The surface that the binder covers is made of helices and neighbouring loops, with hydrophobic and aromatic side chains lying among polar and charged ones, many of them acidic. It belongs to a DUF7660 domain-containing protein from Streptomyces, and the sequence shown may be one domain of that protein.

Target sequence: MTSVDEWPEAHVFNSRQDVVDLIASARVNLAEHPEHWLNSDLDSFLDAMGAFLNGITNMYINRGIEEPPQPDWQLLATIILAGRDYE

The binder is a nanobody (VHH), which starts as: ELQLVESGGGLVQAGGSLTVSCAASGFTFFVTDMGWSRQAPGKERELVAYIDPGGSTNYEDTVKGRFTISRDNAKNTLYLQMNSLKPEDTAMYYCARINARSFKPSYWGQGTQVTVSG

All structures and outcomes here are computed, and nothing has been measured at the bench. Residues are numbered sequentially along each chain, without an antibody numbering scheme. Each variant is compared with the template, meaning the best design so far. Every mutation is in the binder, whose binding loops are CDR1, CDR2 and CDR3.

What does F to V at position 27, in CDR1, do to the starting design?

Prediction: The variant ranks about the same. The starting design cannot be placed reliably on the target, and trading the aromatic ring for a small branched side chain leaves the placement uncertain. The template keeps F27.

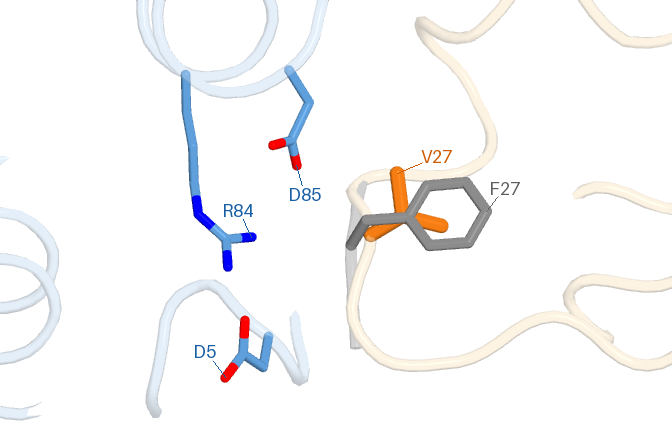
F to V at position 27, with the old side chain in gray, the new one in orange and target residues D5, R84 and D85 in blue. Throughout, dashed lines are the polar contacts of just the one model drawn; the discussion ignores those that don't recur across predictions.

What follows from S to T at position 56, in CDR2?

Prediction: There is no appreciable change. Threonine keeps the hydroxyl and adds a methyl group, but neither version has a dependable position from which to read contacts. S56 stays.

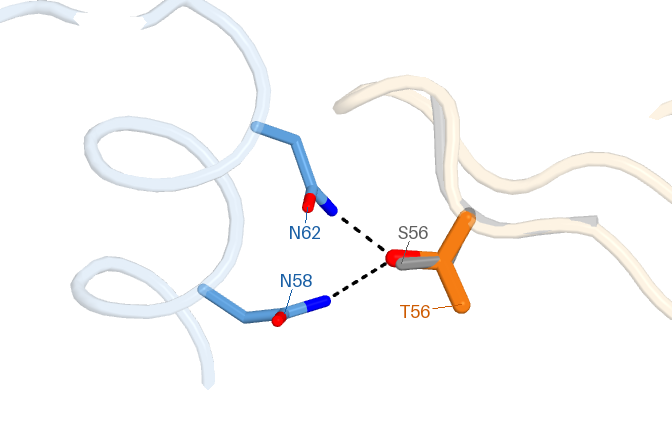
S to T at position 56, with target residues N58 and N62.

And S to R at position 56?

Prediction: This variant also ranks level with the template and is set aside. Even with a long, positively charged side chain here, it remains unclear how the binder would sit.

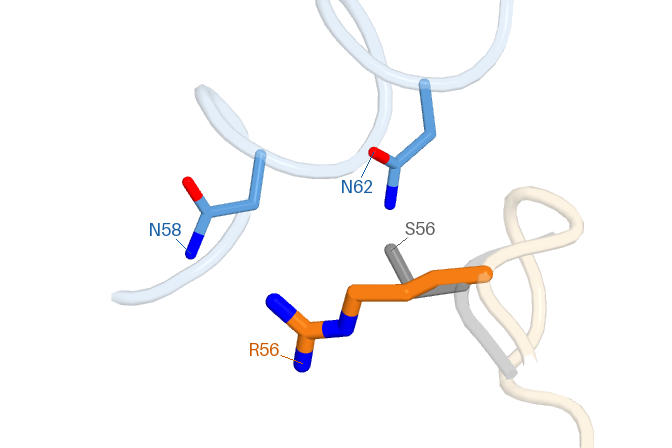
S to R at position 56, with target residues N58 and N62.

How does G to Y at position 54, in CDR2, fare?

Prediction: It ranks better, and the binder now takes up a well-defined position. Y54 hydrogen bonds to the backbone of target F52 and lies against target F52, G55, I56, N58 and M59, while its own backbone hydrogen bonds to target N62. A glycine leaves an opening on a helix surface, so target G55 plausibly makes room for the ring to settle and anchor the loop. Y54 enters the template.

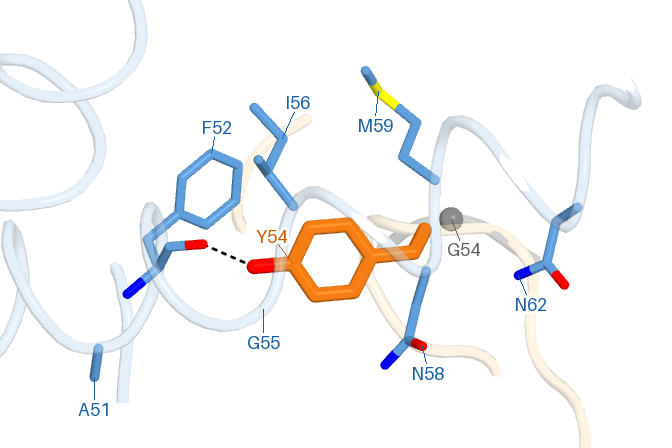
G to Y at position 54, with target residues including F52, G55, I56, N58, M59 and N62.

What is the effect of T to V at position 32, in CDR1?

Prediction: The ranking holds steady. Both of these similarly shaped side chains rest against target D85, which suggests that the hydroxyl matters little. Elsewhere, binder R97 gains a hydrogen bond to the backbone of target D85, while packing is lost between binder V31 and target D85 and between binder R101 and target E87. T32 is retained.

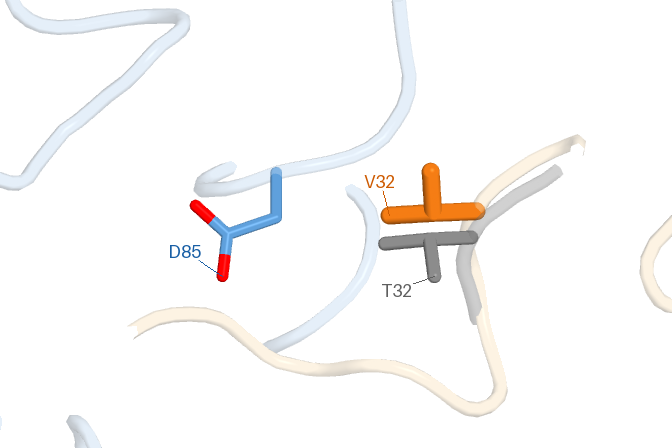
T to V at position 32, with target residue D85.

What does F to V at position 27 do with Y54 in place?

Prediction: Again there is neither gain nor loss. F27 only grazes target R84 and D85, and V27 only grazes target D5 and D85, so neither seems to contribute much. Binder R101 stops packing against target E87, at no evident cost. The template is unchanged.

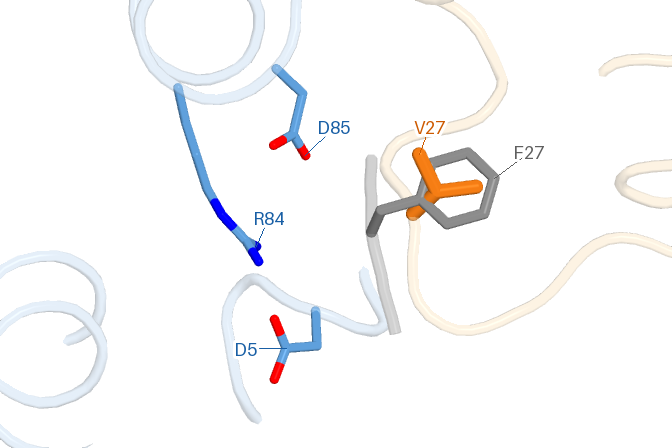
F to V at position 27, with target residues D5, R84 and D85.

How does R to K at position 101, in CDR3, compare?

Prediction: The two rank about equally, and R101 stays. Arginine forms salt bridges with target D47 and E87 and leans against E87, whereas lysine keeps only the bridge to D47. The link from this position to target E87 therefore looks dispensable.

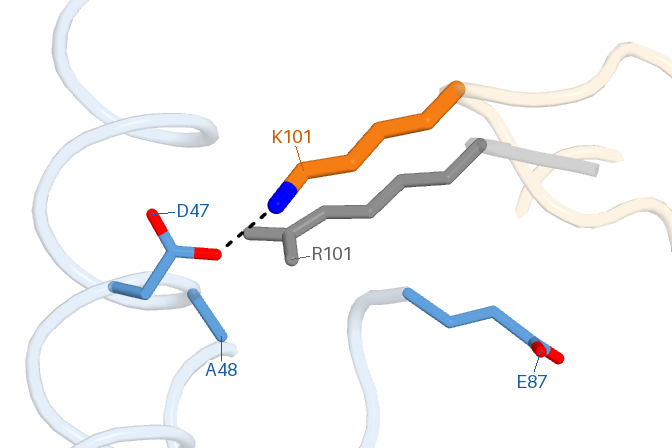
R to K at position 101, with target residues D47, A48 and E87.

What comes of N to S at position 99, in CDR3?

Prediction: The mutation is neutral and is not carried forward. Serine sits against target E87 as asparagine does, so either small polar side chain appears to serve.

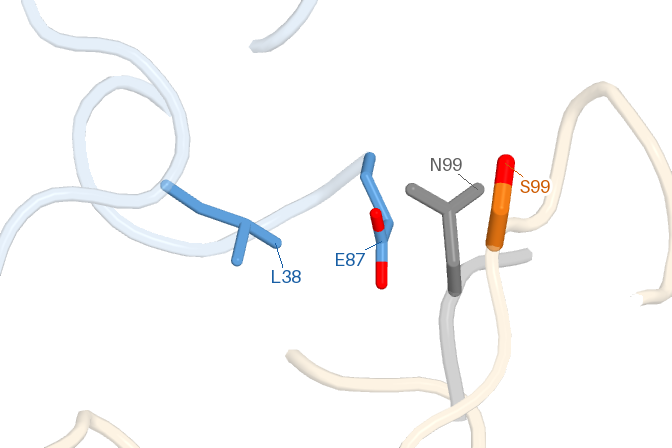
N to S at position 99, with target residues L38 and E87.

Where does G to S at position 26, in CDR1, leave the design?

Prediction: It stands about where it was. Glycine brushes target D5 and R84, and serine brushes only D5, as might be expected at the rim of an interface. The packing of binder R101 against target E87 also drops away. The template keeps G26.

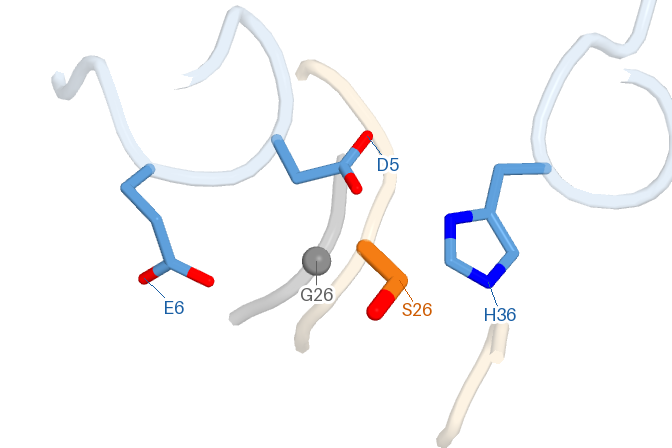
G to S at position 26, with target residues D5, E6 and H36.

What happens with G to R at position 55, in CDR2?

Prediction: The result is a predicted loss. Binder G55 makes only light contact with target N62, yet with arginine there the binder can no longer be placed with confidence. The loop may need glycine's flexibility or small size to present the neighbouring Y54, though the contacts alone do not establish this. The glycine stays.

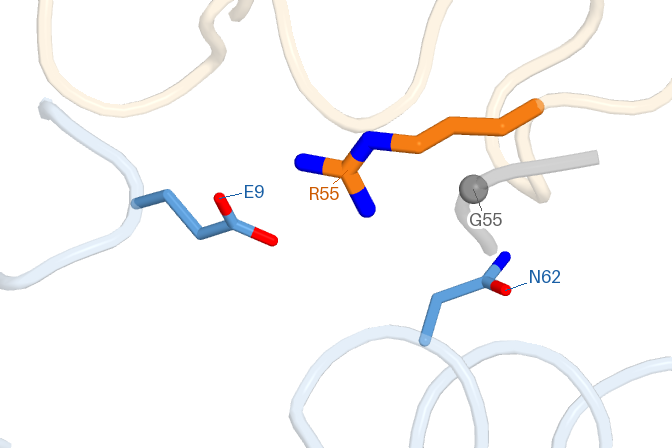
G to R at position 55, with target residues E9 and N62.

How does R to H at position 97, in CDR3, turn out?

Prediction: It brings a large predicted gain. R97 hardly meets target L38, whereas H97 fits against both L38 and E87 of the target. Binder R101 gives up its packing against E87. A compact ring probably suits the space beside these loop residues better than a long, flexible, charged chain does. H97 joins Y54 in the template.

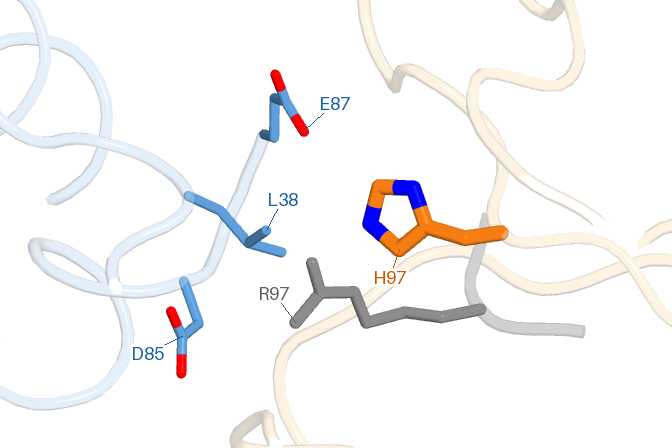
R to H at position 97, with target residues L38, D85 and E87.

What does Y to G at position 54 do in this template?

Prediction: The variant ranks far worse. Glycine loses the hydrogen bond to the backbone of target F52 and the broad contact with the helix, leaving only a faint touch on target M59 and N62. The hydrogen bonds to target N62 from this position's backbone and from binder S56 also disappear, so the tyrosine seems to hold its neighbours in place too. Y54 is kept.

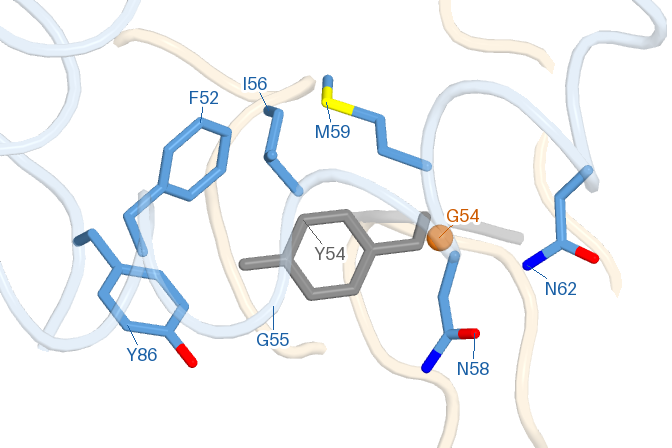
Y to G at position 54, with target residues including F52, G55, M59 and N62.

What about A to L at position 100, in CDR3?

Prediction: Leucine ranks worse. A100 nestles against target Y86 and makes a backbone-to-backbone hydrogen bond with target E87, while L100 loses both and merely skims E87. Binder H97 gains a hydrogen bond to that glutamate and binder R101 regains packing against it, but these do not make up the difference. The larger side chain likely keeps the loop from approaching closely enough to pair backbones. A100 remains.

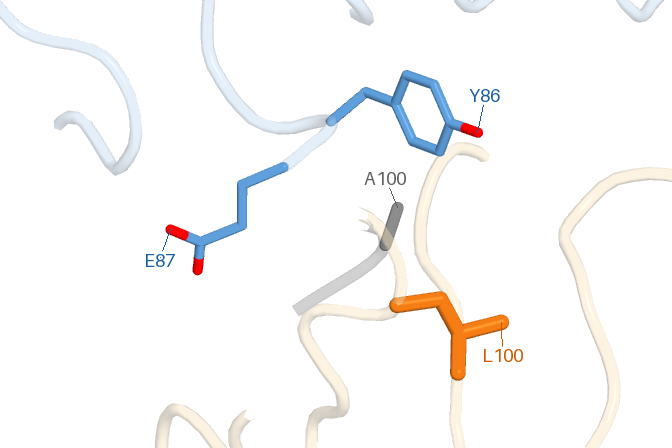
A to L at position 100, with target residues Y86 and E87.

How does F to I at position 27 fare?

Prediction: This mutation gives a predicted gain. Phenylalanine has only glancing contact with target D5, R84 and D85, whereas isoleucine settles against target L38 and D85. Valine made no difference earlier, so removing the ring is probably not enough, and isoleucine's extra carbon may supply the reach to L38. The comparison is imperfect, because valine was tried before H97 was present. I27 goes into the template.

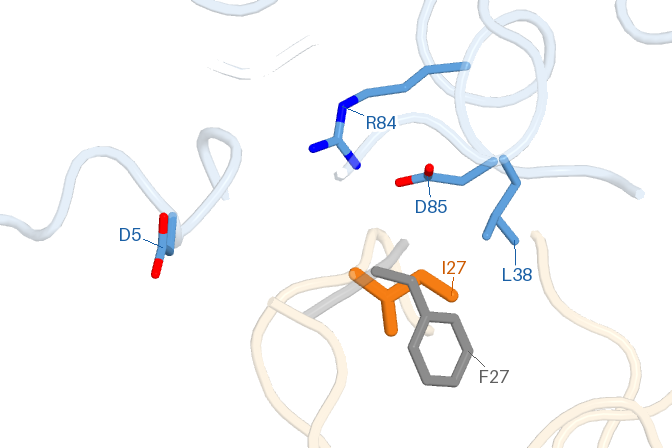
F to I at position 27, with target residues D5, L38, R84 and D85.

With I27 and H97 both present, what is the effect of Y to G at position 54?

Prediction: A large predicted loss follows once more. The tyrosine's helix packing and its hydrogen bonds to target F52 and N62 give way to marginal contact with target M59, N62 and R63. Binder I27 picks up a backbone-to-backbone hydrogen bond with target D5, but the other loops apparently cannot stand in for Y54, which stays.

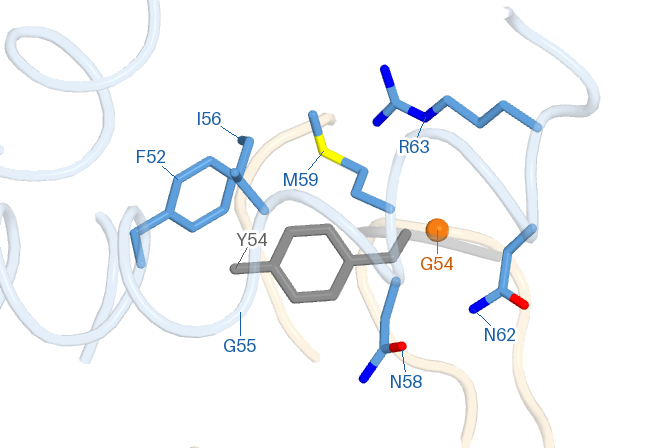
Y to G at position 54, with target residues including F52, M59, N62 and R63.

What results from V to W at position 31, in CDR1?

Prediction: The design ranks far worse. V31 tucks against target F52, A82 and D85, and with tryptophan no reliable arrangement of the complex emerges. The space probably cannot hold such a large ring system. The template keeps V31.

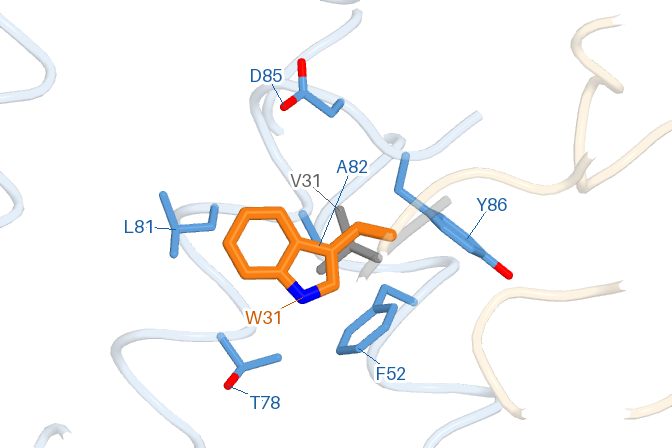
V to W at position 31, with target residues including F52, A82 and D85.

And V to L at position 31?

Prediction: This too is a large predicted loss, and the mutation is dropped. Valine's fit against target F52, A82 and D85 is again replaced by an uncertain placement of the whole binder. Leucine is also hydrophobic and only one carbon larger, but it branches farther from the backbone, so the site seems to select closely for size and shape.

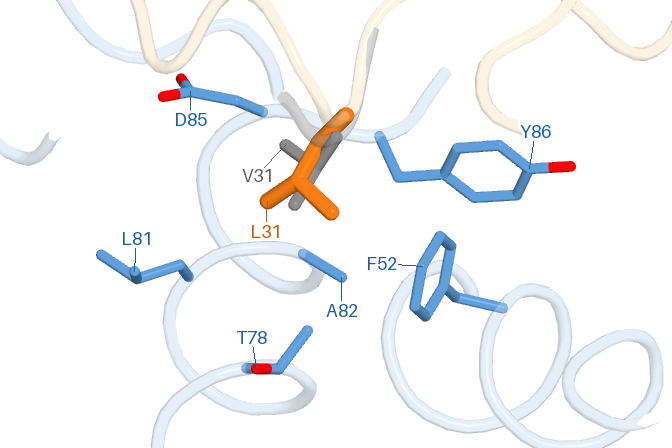
V to L at position 31, with target residues including F52, A82 and D85.

What does S to E at position 56 do?

Prediction: It ranks far worse, so S56 stays. Both side chains hydrogen bond to target N62, and the contacts do not explain the loss. Added negative charge facing an acidic target is one possible cause. The neutral results for threonine and arginine say little about this, since they come from a template with no settled position.

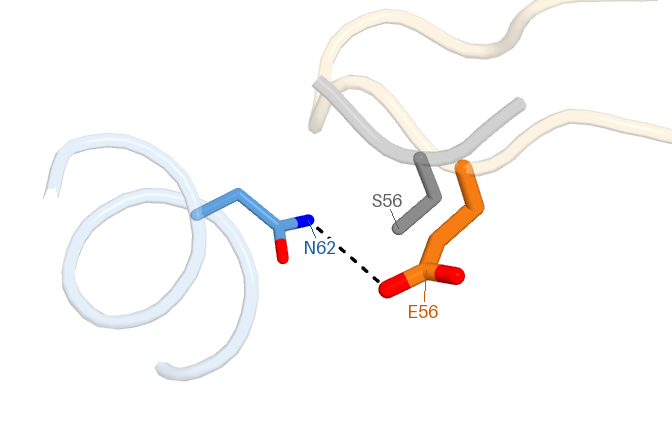
S to E at position 56, with target residue N62.

The best design overall carries F to I at position 27, G to Y at position 54 and R to H at position 97. It ranks far better than the start, and its interface is predicted with confidence.

Final sequence: ELQLVESGGGLVQAGGSLTVSCAASGITFFVTDMGWSRQAPGKERELVAYIDPYGSTNYEDTVKGRFTISRDNAKNTLYLQMNSLKPEDTAMYYCAHINARSFKPSYWGQGTQVTVSG

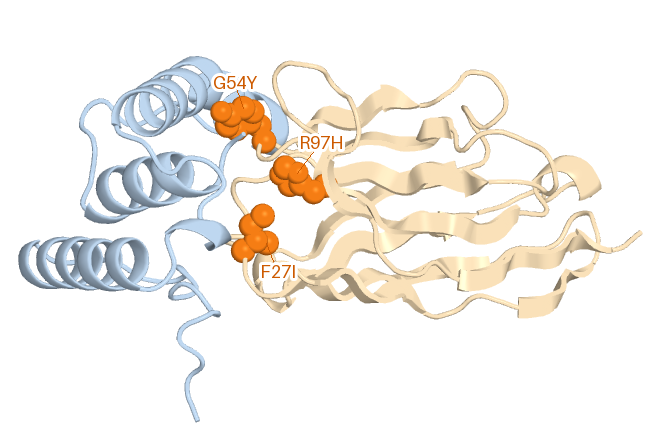
The whole final complex, with the target in pale blue, the binder in pale orange and the side chains that differ from the start as orange spheres.

The predictions favor a binder that engages this target with all three loops. In CDR2, they favor tyrosine at position 54, lying along the target helix from F52 to M59 and hydrogen bonding to its backbone. Beside it, they favor keeping glycine at position 55 and serine at position 56, which hydrogen bonds to target N62.

In CDR1, the preference is for hydrophobic side chains of particular sizes: isoleucine at position 27 against target L38 and D85, and valine at position 31 against target F52, A82 and D85. In CDR3, it is for histidine at position 97 against target L38, and a small alanine at position 100, which meets target Y86 and pairs its backbone with target E87. Either arginine or lysine at position 101 supplies a salt bridge to target D47, and either asparagine or serine serves at position 99.

Other binder residues complete the modelled interface but were never varied, so their requirements are untested. T28 hydrogen bonds to target D85 and rests against target L81, F30 covers target T78 and L81, P53 meets target F52 and Y86, and Y107 lies against target L38.

The predictions argue against removing the tyrosine at position 54, putting glutamate at position 56, or adding bulk at positions 31, 55 and 100, where every larger side chain tried ranks worse.